A binder for the UPF0298 protein SAMN05192534_10195 from Bacillaceae has to cover a β-sheet surface of mixed chemistry. Nonpolar side chains there favor burial, while the hydroxyls and charges among them need new partners if they lose their water. The binder is a helical miniprotein of 63 residues. All structures and binding effects described here are computed, and none is measured.

Target sequence: MFQERAGMAVWLHSVKLARQLRKYGVVHYVSKRMKYAVVYCNKSDIEQTVQSLEALPFVKKVEPSMKPDISTEFSGPVHPREKQFDYNVGI

Starting binder: GLPLDPPLIEFIRYSNLIFMRALRMGISRREARREIRDIWNAMKDEFPGVTFEQFFREVLALQ

Backbone model:
């Protein structure tokens, strides 16, 4: 069975220890220039993985891919709007 | 048009964030595009039928 995966950008103070990220997921790419890694793990592990990674001293910040909660505004064929007024679709 | 499944949408979104950050760091547009191409190459098997050019155009469209 395939597993649902989730990705994240892991921003690093240094890439020297980037191999340690393999303990937390699949490392698809490491950028020496911008000091980040693209890491994927099981969706069910994402919150735990983010917390564990942010505890590492060489990790600067973890930005997981967004949960689909904002994609509900994505599906409409709407023109670009600068302001987000939820009253249009109101719950 | 390009199918915008939620996994692809999320990939486009964080690729846009990386691209914009590269520009803020003073990285040239050519090199920033190369960064996105490298990420795309690592992930392209997940999105069959989507070319890099289609993907990158969507990354830029998130302005």
């Amino acid at each position: 069975m395939f597993q649902e995966r989730a990705g994240m950008a892991v921003w690093l103070h240094s890439v020297k220890l980037a191999r340690q990220l393999r303990k937390y997921g699949v490392v698809h790419y490491v950028s020496k220039r911008m000091k980040y890694a693209v890491v994927y793990c099981n969706k069910s592990d994402i919150e735990q993985t983010v917390q564990s990674l942010e505890a590492l001293p060489f990790v600067k910040k973890v930005e997981p891919s967004m949960k689909p909660d904002i994609s509900t505004e994505f599906s409409g064929p709407v023109h670009p709007r600068e302001k987000q007024f939820d009253y249009n679709v109101g719950i | 048009g390009l199918p915008l499944d939620p996994p692809l949408i999320e990939f486009i979104r964080y690729s846009n964030l990386i691209f914009m950050r590269a520009l803020r760091m003073g990285i040239s547009r050519r090199e920033a595009r190369r960064e996105i191409r490298d990420i795309w190459n690592a992930m392209k098997d997940e999105f069959p039928g989507v070319t890099f050019e289609q993907f990158f155009r969507e990354v830029l469209a998130l302005q």

Each round is compared with the baseline, the best design so far, and its replacements carry forward only if it becomes the new baseline.

Round 1 makes p.Met43Ile in binder helix 2, where methionine rests against target His28 and Tyr40. Predicted affinity is essentially unchanged. Isoleucine finds no lasting contact, but the binder shifts and its Pro6 and Phe11 reach target Tyr40, which may compensate.

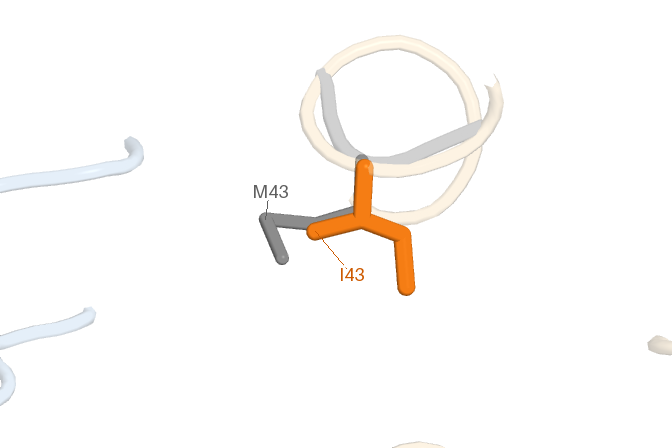
The site of p.Met43Ile, with the old side chain gray and the new one orange; target residues, blue in close-ups, are too distant to appear here. These views use one predicted model apiece and draw its polar contacts as dashes; the text follows the consensus of the predictions, so the two can differ.

Round 2 tests p.Arg13Lys in helix 1, where arginine grazes target Met66 and Phe74. The replacement is predicted to be tolerated. In a shifted pose, lysine lies against target Thr72. Keeping the charge at a peripheral position probably disturbs little.

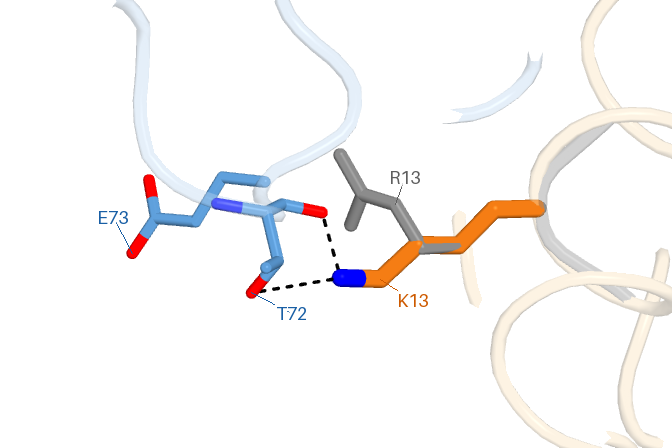
Replacement p.Arg13Lys with target Thr72 and Glu73.

In round 3, p.Glu31Ser replaces a helix 2 glutamate that forms a salt bridge with target Arg33. The variant comes out level in the prediction. Serine hydrogen-bonds to the same arginine, so a neutral partner seems sufficient.

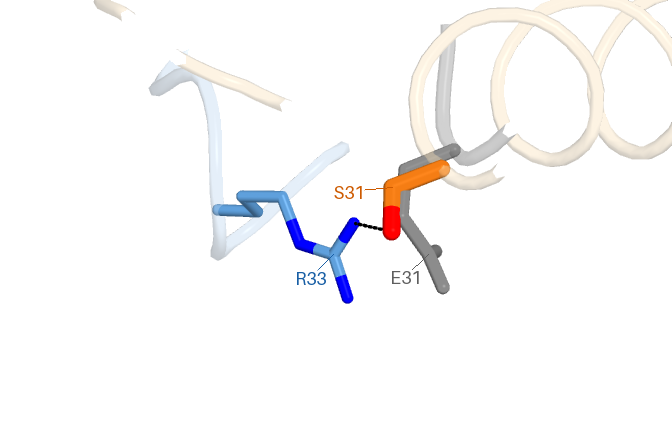
Replacement p.Glu31Ser beside target Arg33.

Round 4 introduces p.Ile39Leu in helix 2, where isoleucine sits on target Tyr29, Tyr36 and Val38. Predicted affinity rises sharply, and this becomes the baseline. Leucine keeps Tyr29 and Val38, and the binder repositions so that its Glu35 lies against target Tyr36. Removing isoleucine's β-branch, which crowds a helical backbone, may let the helix settle better.

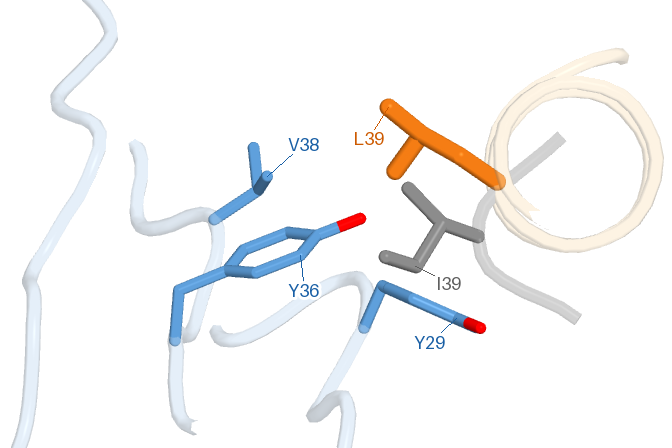
Replacement p.Ile39Leu among target Tyr29, Tyr36 and Val38.

Round 5 combines p.Glu10Lys, p.Glu35Arg, p.Leu39Ile and p.Glu46Pro. Binder Glu10 hydrogen-bonds to target Tyr40 and Ser65, and binder Glu35 to target Tyr29, Ser31 and Tyr36. The binder's Leu39 covers target Tyr29 and Val38, while its Glu46 brushes target His28. This is a far poorer predicted binder, with no reliable placement on the target. The charge reversals remove hydrogen-bond acceptors, the β-branch returns, and proline can distort a helix, but their effects cannot be separated.

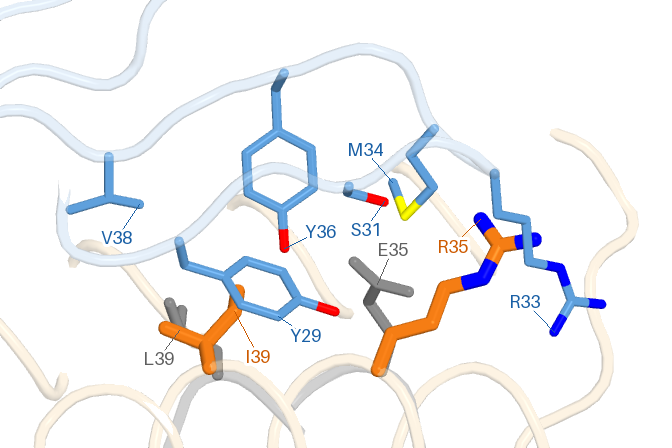
Replacements p.Glu35Arg and p.Leu39Ile, overlaid on the baseline pose, with target Tyr29, Ser31, Arg33, Met34, Tyr36 and Val38.

Round 6 brings together p.Glu10Thr, p.Leu17Val, p.Ile18Trp and p.Glu35Ile. Besides the same hydrogen-bonding glutamates, it changes binder Leu17, which touches target Trp11 and Glu63, and binder Ile18, which touches target Met34 and Tyr36. Predicted affinity falls steeply, and the binding geometry is uncertain. Lost carboxylates, added β-branches and a bulky indole could each contribute.

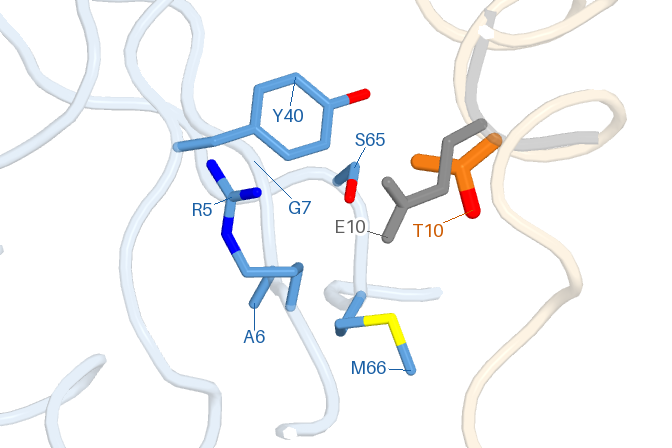
Replacement p.Glu10Thr, overlaid on the baseline pose, with target Arg5, Ala6, Gly7, Tyr40, Ser65 and Met66.

Round 7 makes p.Tyr14Leu in helix 1. The tyrosine hydrogen-bonds to the backbone of target Gly7 and Met8 and also lies against target Ala9, Tyr40 and Ser65. The modelled interaction gets much stronger, giving a new baseline. Leucine nestles against target Met8, Ala9, Val38 and Ser65. A compact aliphatic group probably fits this largely nonpolar patch well enough to outweigh the lost hydrogen bonds.

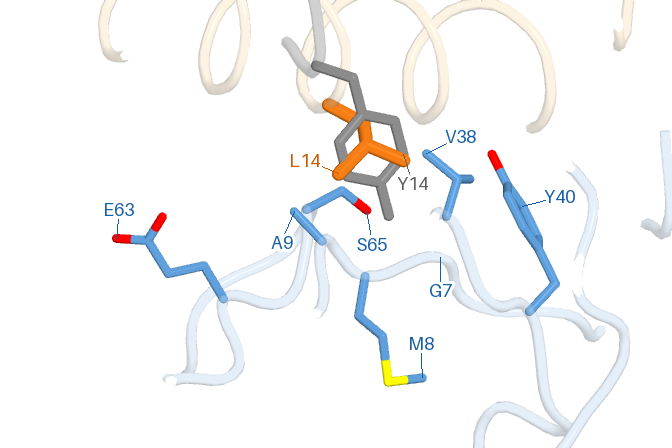
Replacement p.Tyr14Leu with target Gly7, Met8, Ala9, Val38, Tyr40, Glu63 and Ser65.

In round 8, p.Glu46His changes a helix 2 residue that now has no persistent target partner. Predicted affinity holds steady. Histidine reaches target Phe2, a contact near the chain end that apparently adds little.

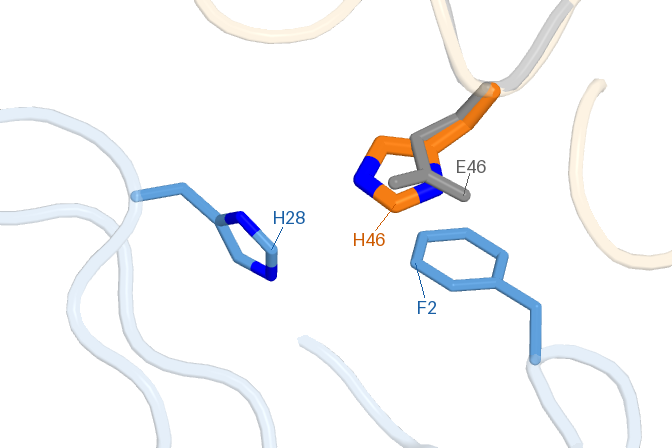
Replacement p.Glu46His with target Phe2 and His28.

Round 9 tests p.Phe11His in helix 1, where phenylalanine only skims target Tyr40. The replacement is predicted to be severely damaging, and no dependable pose emerges. So slight a contact does not explain this. Phenylalanine may instead support the binder's own fold in a way that polar histidine cannot.

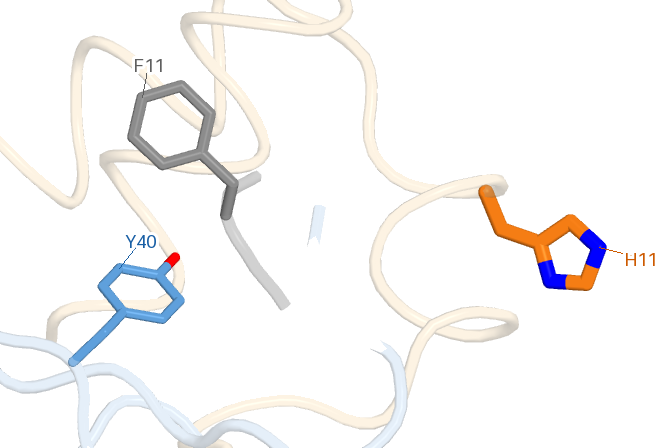
Replacement p.Phe11His, overlaid on the baseline pose, with target Tyr40.

Round 10 applies p.Leu17Ile in helix 1, where leucine meets target Trp11 and Glu63. The modelled interaction is about as strong as before. Isoleucine retains Glu63, and binder Ile18 gains target Ala9, perhaps an even trade.

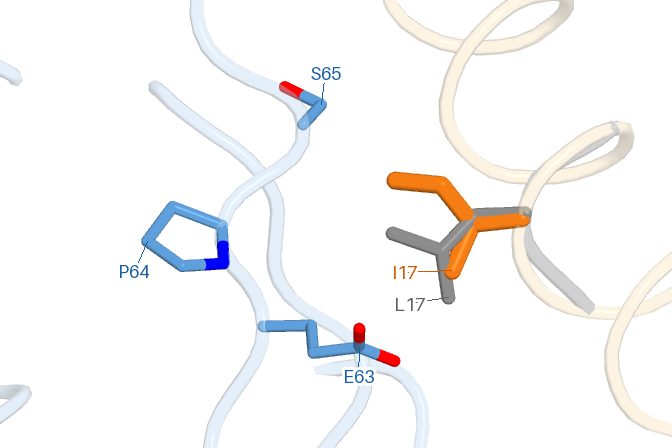
Replacement p.Leu17Ile near target Glu63, Pro64 and Ser65.

In round 11, p.Glu35Ala shortens a side chain that hydrogen-bonds to target Ser31 and Tyr36 and leans on target Met34. The variant comes out behind in the prediction. Alanine scarcely reaches the target, and the likely cost is leaving those hydroxyls without their carboxylate partner.

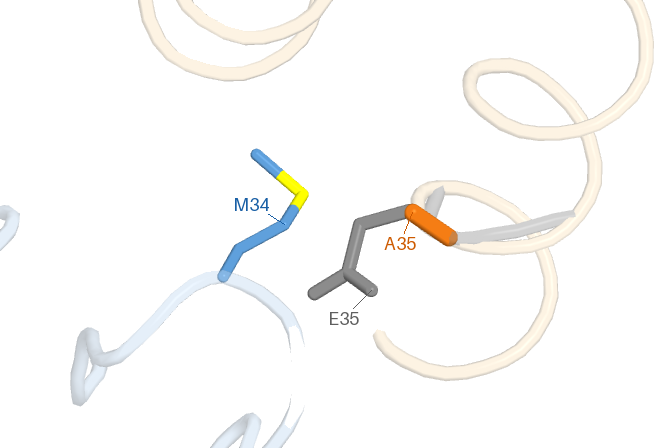
Replacement p.Glu35Ala with target Met34.

Round 12 makes p.Asp5Thr in a binder loop, at a position with no stable target contact. Predicted affinity hardly moves. Threonine also stays clear of the target, and the packing changes around binder Leu14 appear to have little net effect.

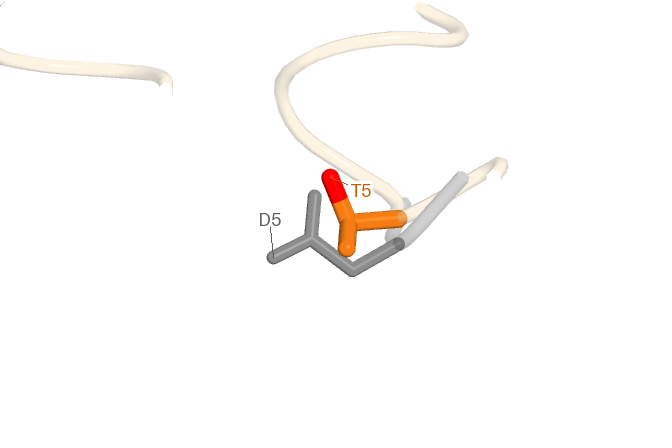
The site of p.Asp5Thr, with no target residue near enough to draw.

Round 13 joins p.Asp5Thr and p.Leu17Ile with p.Glu10Asp and p.Ala22Leu. Binder Asp5 has no partner, and binder Leu17 meets target Trp11 and Glu63. In helix 1, Glu10 touches target Ala6 and Met66 and hydrogen-bonds to target Ser65 and the Gly7 backbone, while binder Ala22 touches target Met34. The combination is predicted to be advantageous and becomes the baseline.

Binder Asp10 keeps those hydrogen bonds and adds target Tyr40, binder Leu22 spans target Trp11 and Met34, and binder Ile17 contacts target Glu63 and Ser65. The threonine remains free. Because the replacements at 5 and 17 are neutral alone, the shorter acid and the larger nonpolar group are plausible causes, though neither is tested by itself.

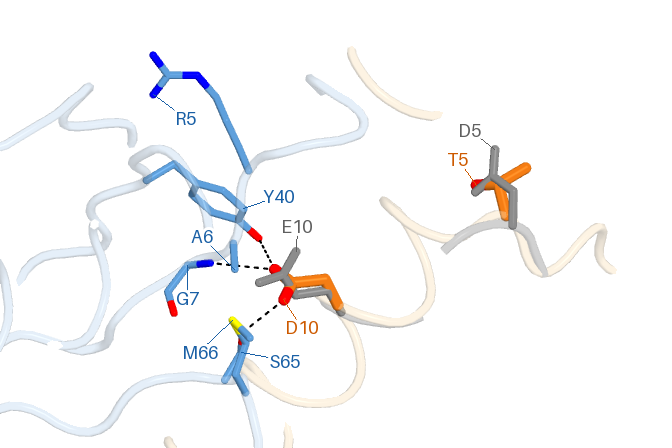
Replacements p.Glu10Asp and p.Asp5Thr with target Arg5, Ala6, Gly7, Tyr40, Ser65 and Met66.

Round 14 introduces p.Pro7Leu early in helix 1, where proline touches target Met1. The prediction puts it level with the baseline. Leucine contacts target Tyr40 instead, while binder Glu31 loses its salt bridge to target Arg33, so gains and losses may cancel.

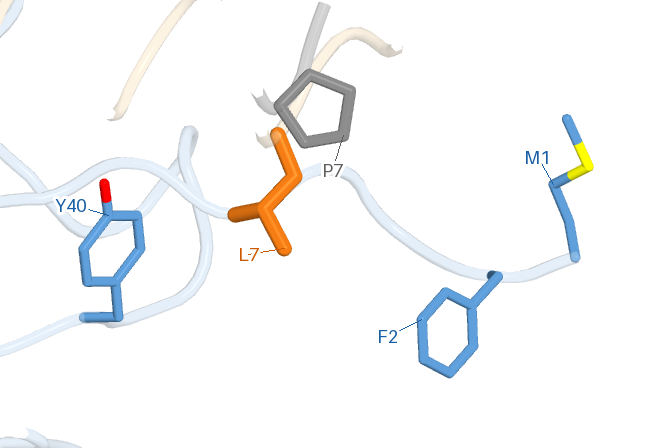
Replacement p.Pro7Leu with target Met1, Phe2 and Tyr40.

In round 15, p.Leu39Ala trims the side chain covering target Tyr29 and Val38. This is predicted to be tolerated, without a gain. Alanine keeps only Tyr29. Leucine and alanine both favor helices and lack a β-branch, which suggests that round 4 owes more to removing isoleucine than to leucine's bulk.

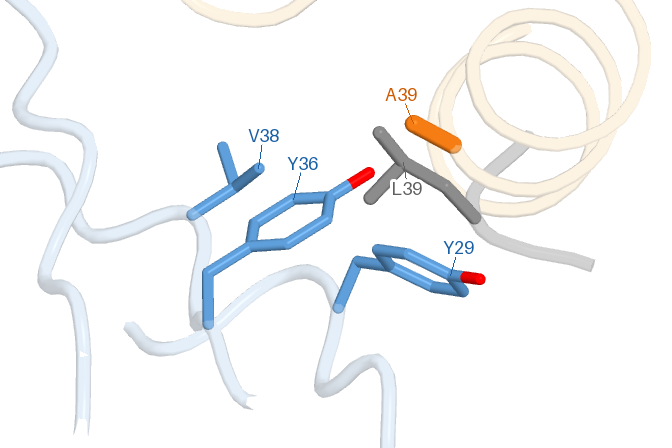
Replacement p.Leu39Ala with target Tyr29, Tyr36 and Val38.

Round 16 tests p.Glu46Gln, with the glutamate now resting on target Met1. Predicted affinity stays about the same. Glutamine hydrogen-bonds to target His28, but this edge position seems to exchange partners with little consequence.

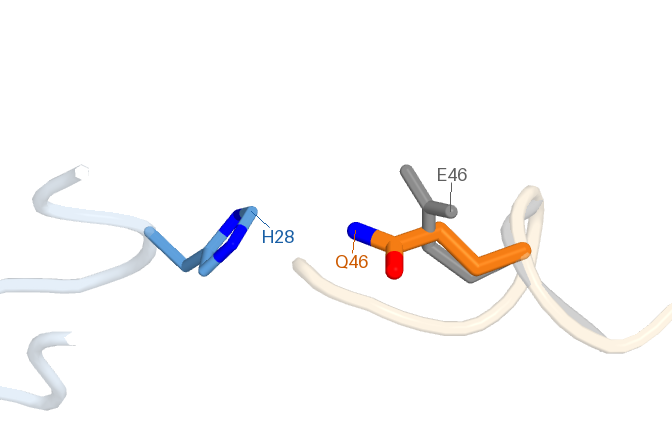
Replacement p.Glu46Gln beside target His28.

Round 17 combines p.Glu31Asp, p.Glu35Asp, p.Glu46Gln and p.Glu58Arg. Binder Glu31 pairs with target Arg33, and binder Glu35 hydrogen-bonds to target Tyr29, Ser31 and Tyr36. The binder's Glu46 touches target Met1, and its Glu58, in helix 3, has no regular target partner. The modelled interaction is neither clearly stronger nor weaker. The salt bridge disappears, and the new glutamine and arginine make little or no contact. Binder Asp35 still bonds to target Ser31 and Tyr36, probably preserving what alanine could not.

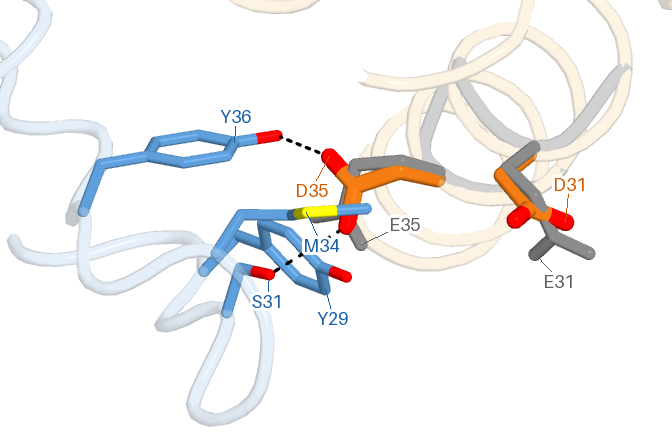
Replacements p.Glu35Asp and p.Glu31Asp with target Tyr29, Ser31, Met34 and Tyr36.

The best design overall is that of round 13, a far better predicted binder than the start. It carries p.Asp5Thr, p.Glu10Asp, p.Tyr14Leu, p.Leu17Ile, p.Ala22Leu and p.Ile39Leu.

Final binder: GLPLTPPLIDFIRLSNIIFMRLLRMGISRREARREIRDLWNAMKDEFPGVTFEQFFREVLALQ

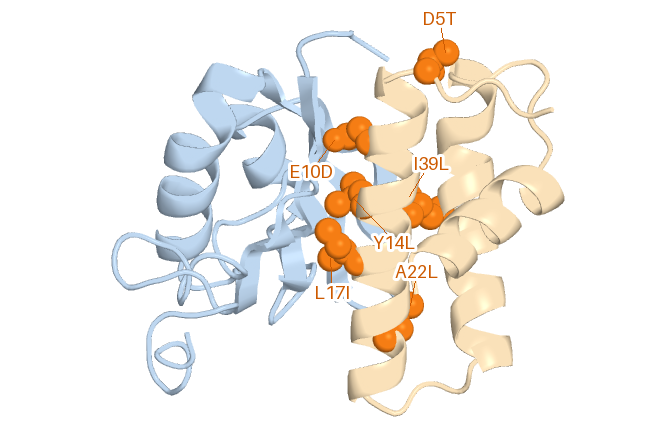
The final complex, with the target pale blue, the binder pale orange and the side chains that differ from the start as orange spheres.

The predictions favor an aliphatic binder face flanked by carboxylates. On helix 1, they prefer leucine to tyrosine at 14, over target Met8, Ala9 and Val38. In the best design, binder Ile18, Leu22 and Met25 extend that face around target Trp11, and binder Arg21 and Arg24 pair with target Glu63, though none of these is tested alone. On helix 2, position 39 suits a residue without a β-branch, such as leucine or alanine. An acid at binder position 35 serves target Ser31 and Tyr36, and, on less direct evidence, one at 10 serves target Tyr40, Ser65 and the Gly7 backbone.

Binder positions 5, 7, 13, 17, 31, 43 and 46 accept the single replacements tried with little predicted change. The predictions argue against cutting position 35 back to alanine, against combinations that remove the acids at both 10 and 35, and against histidine in place of binder Phe11, however little that ring touches the target.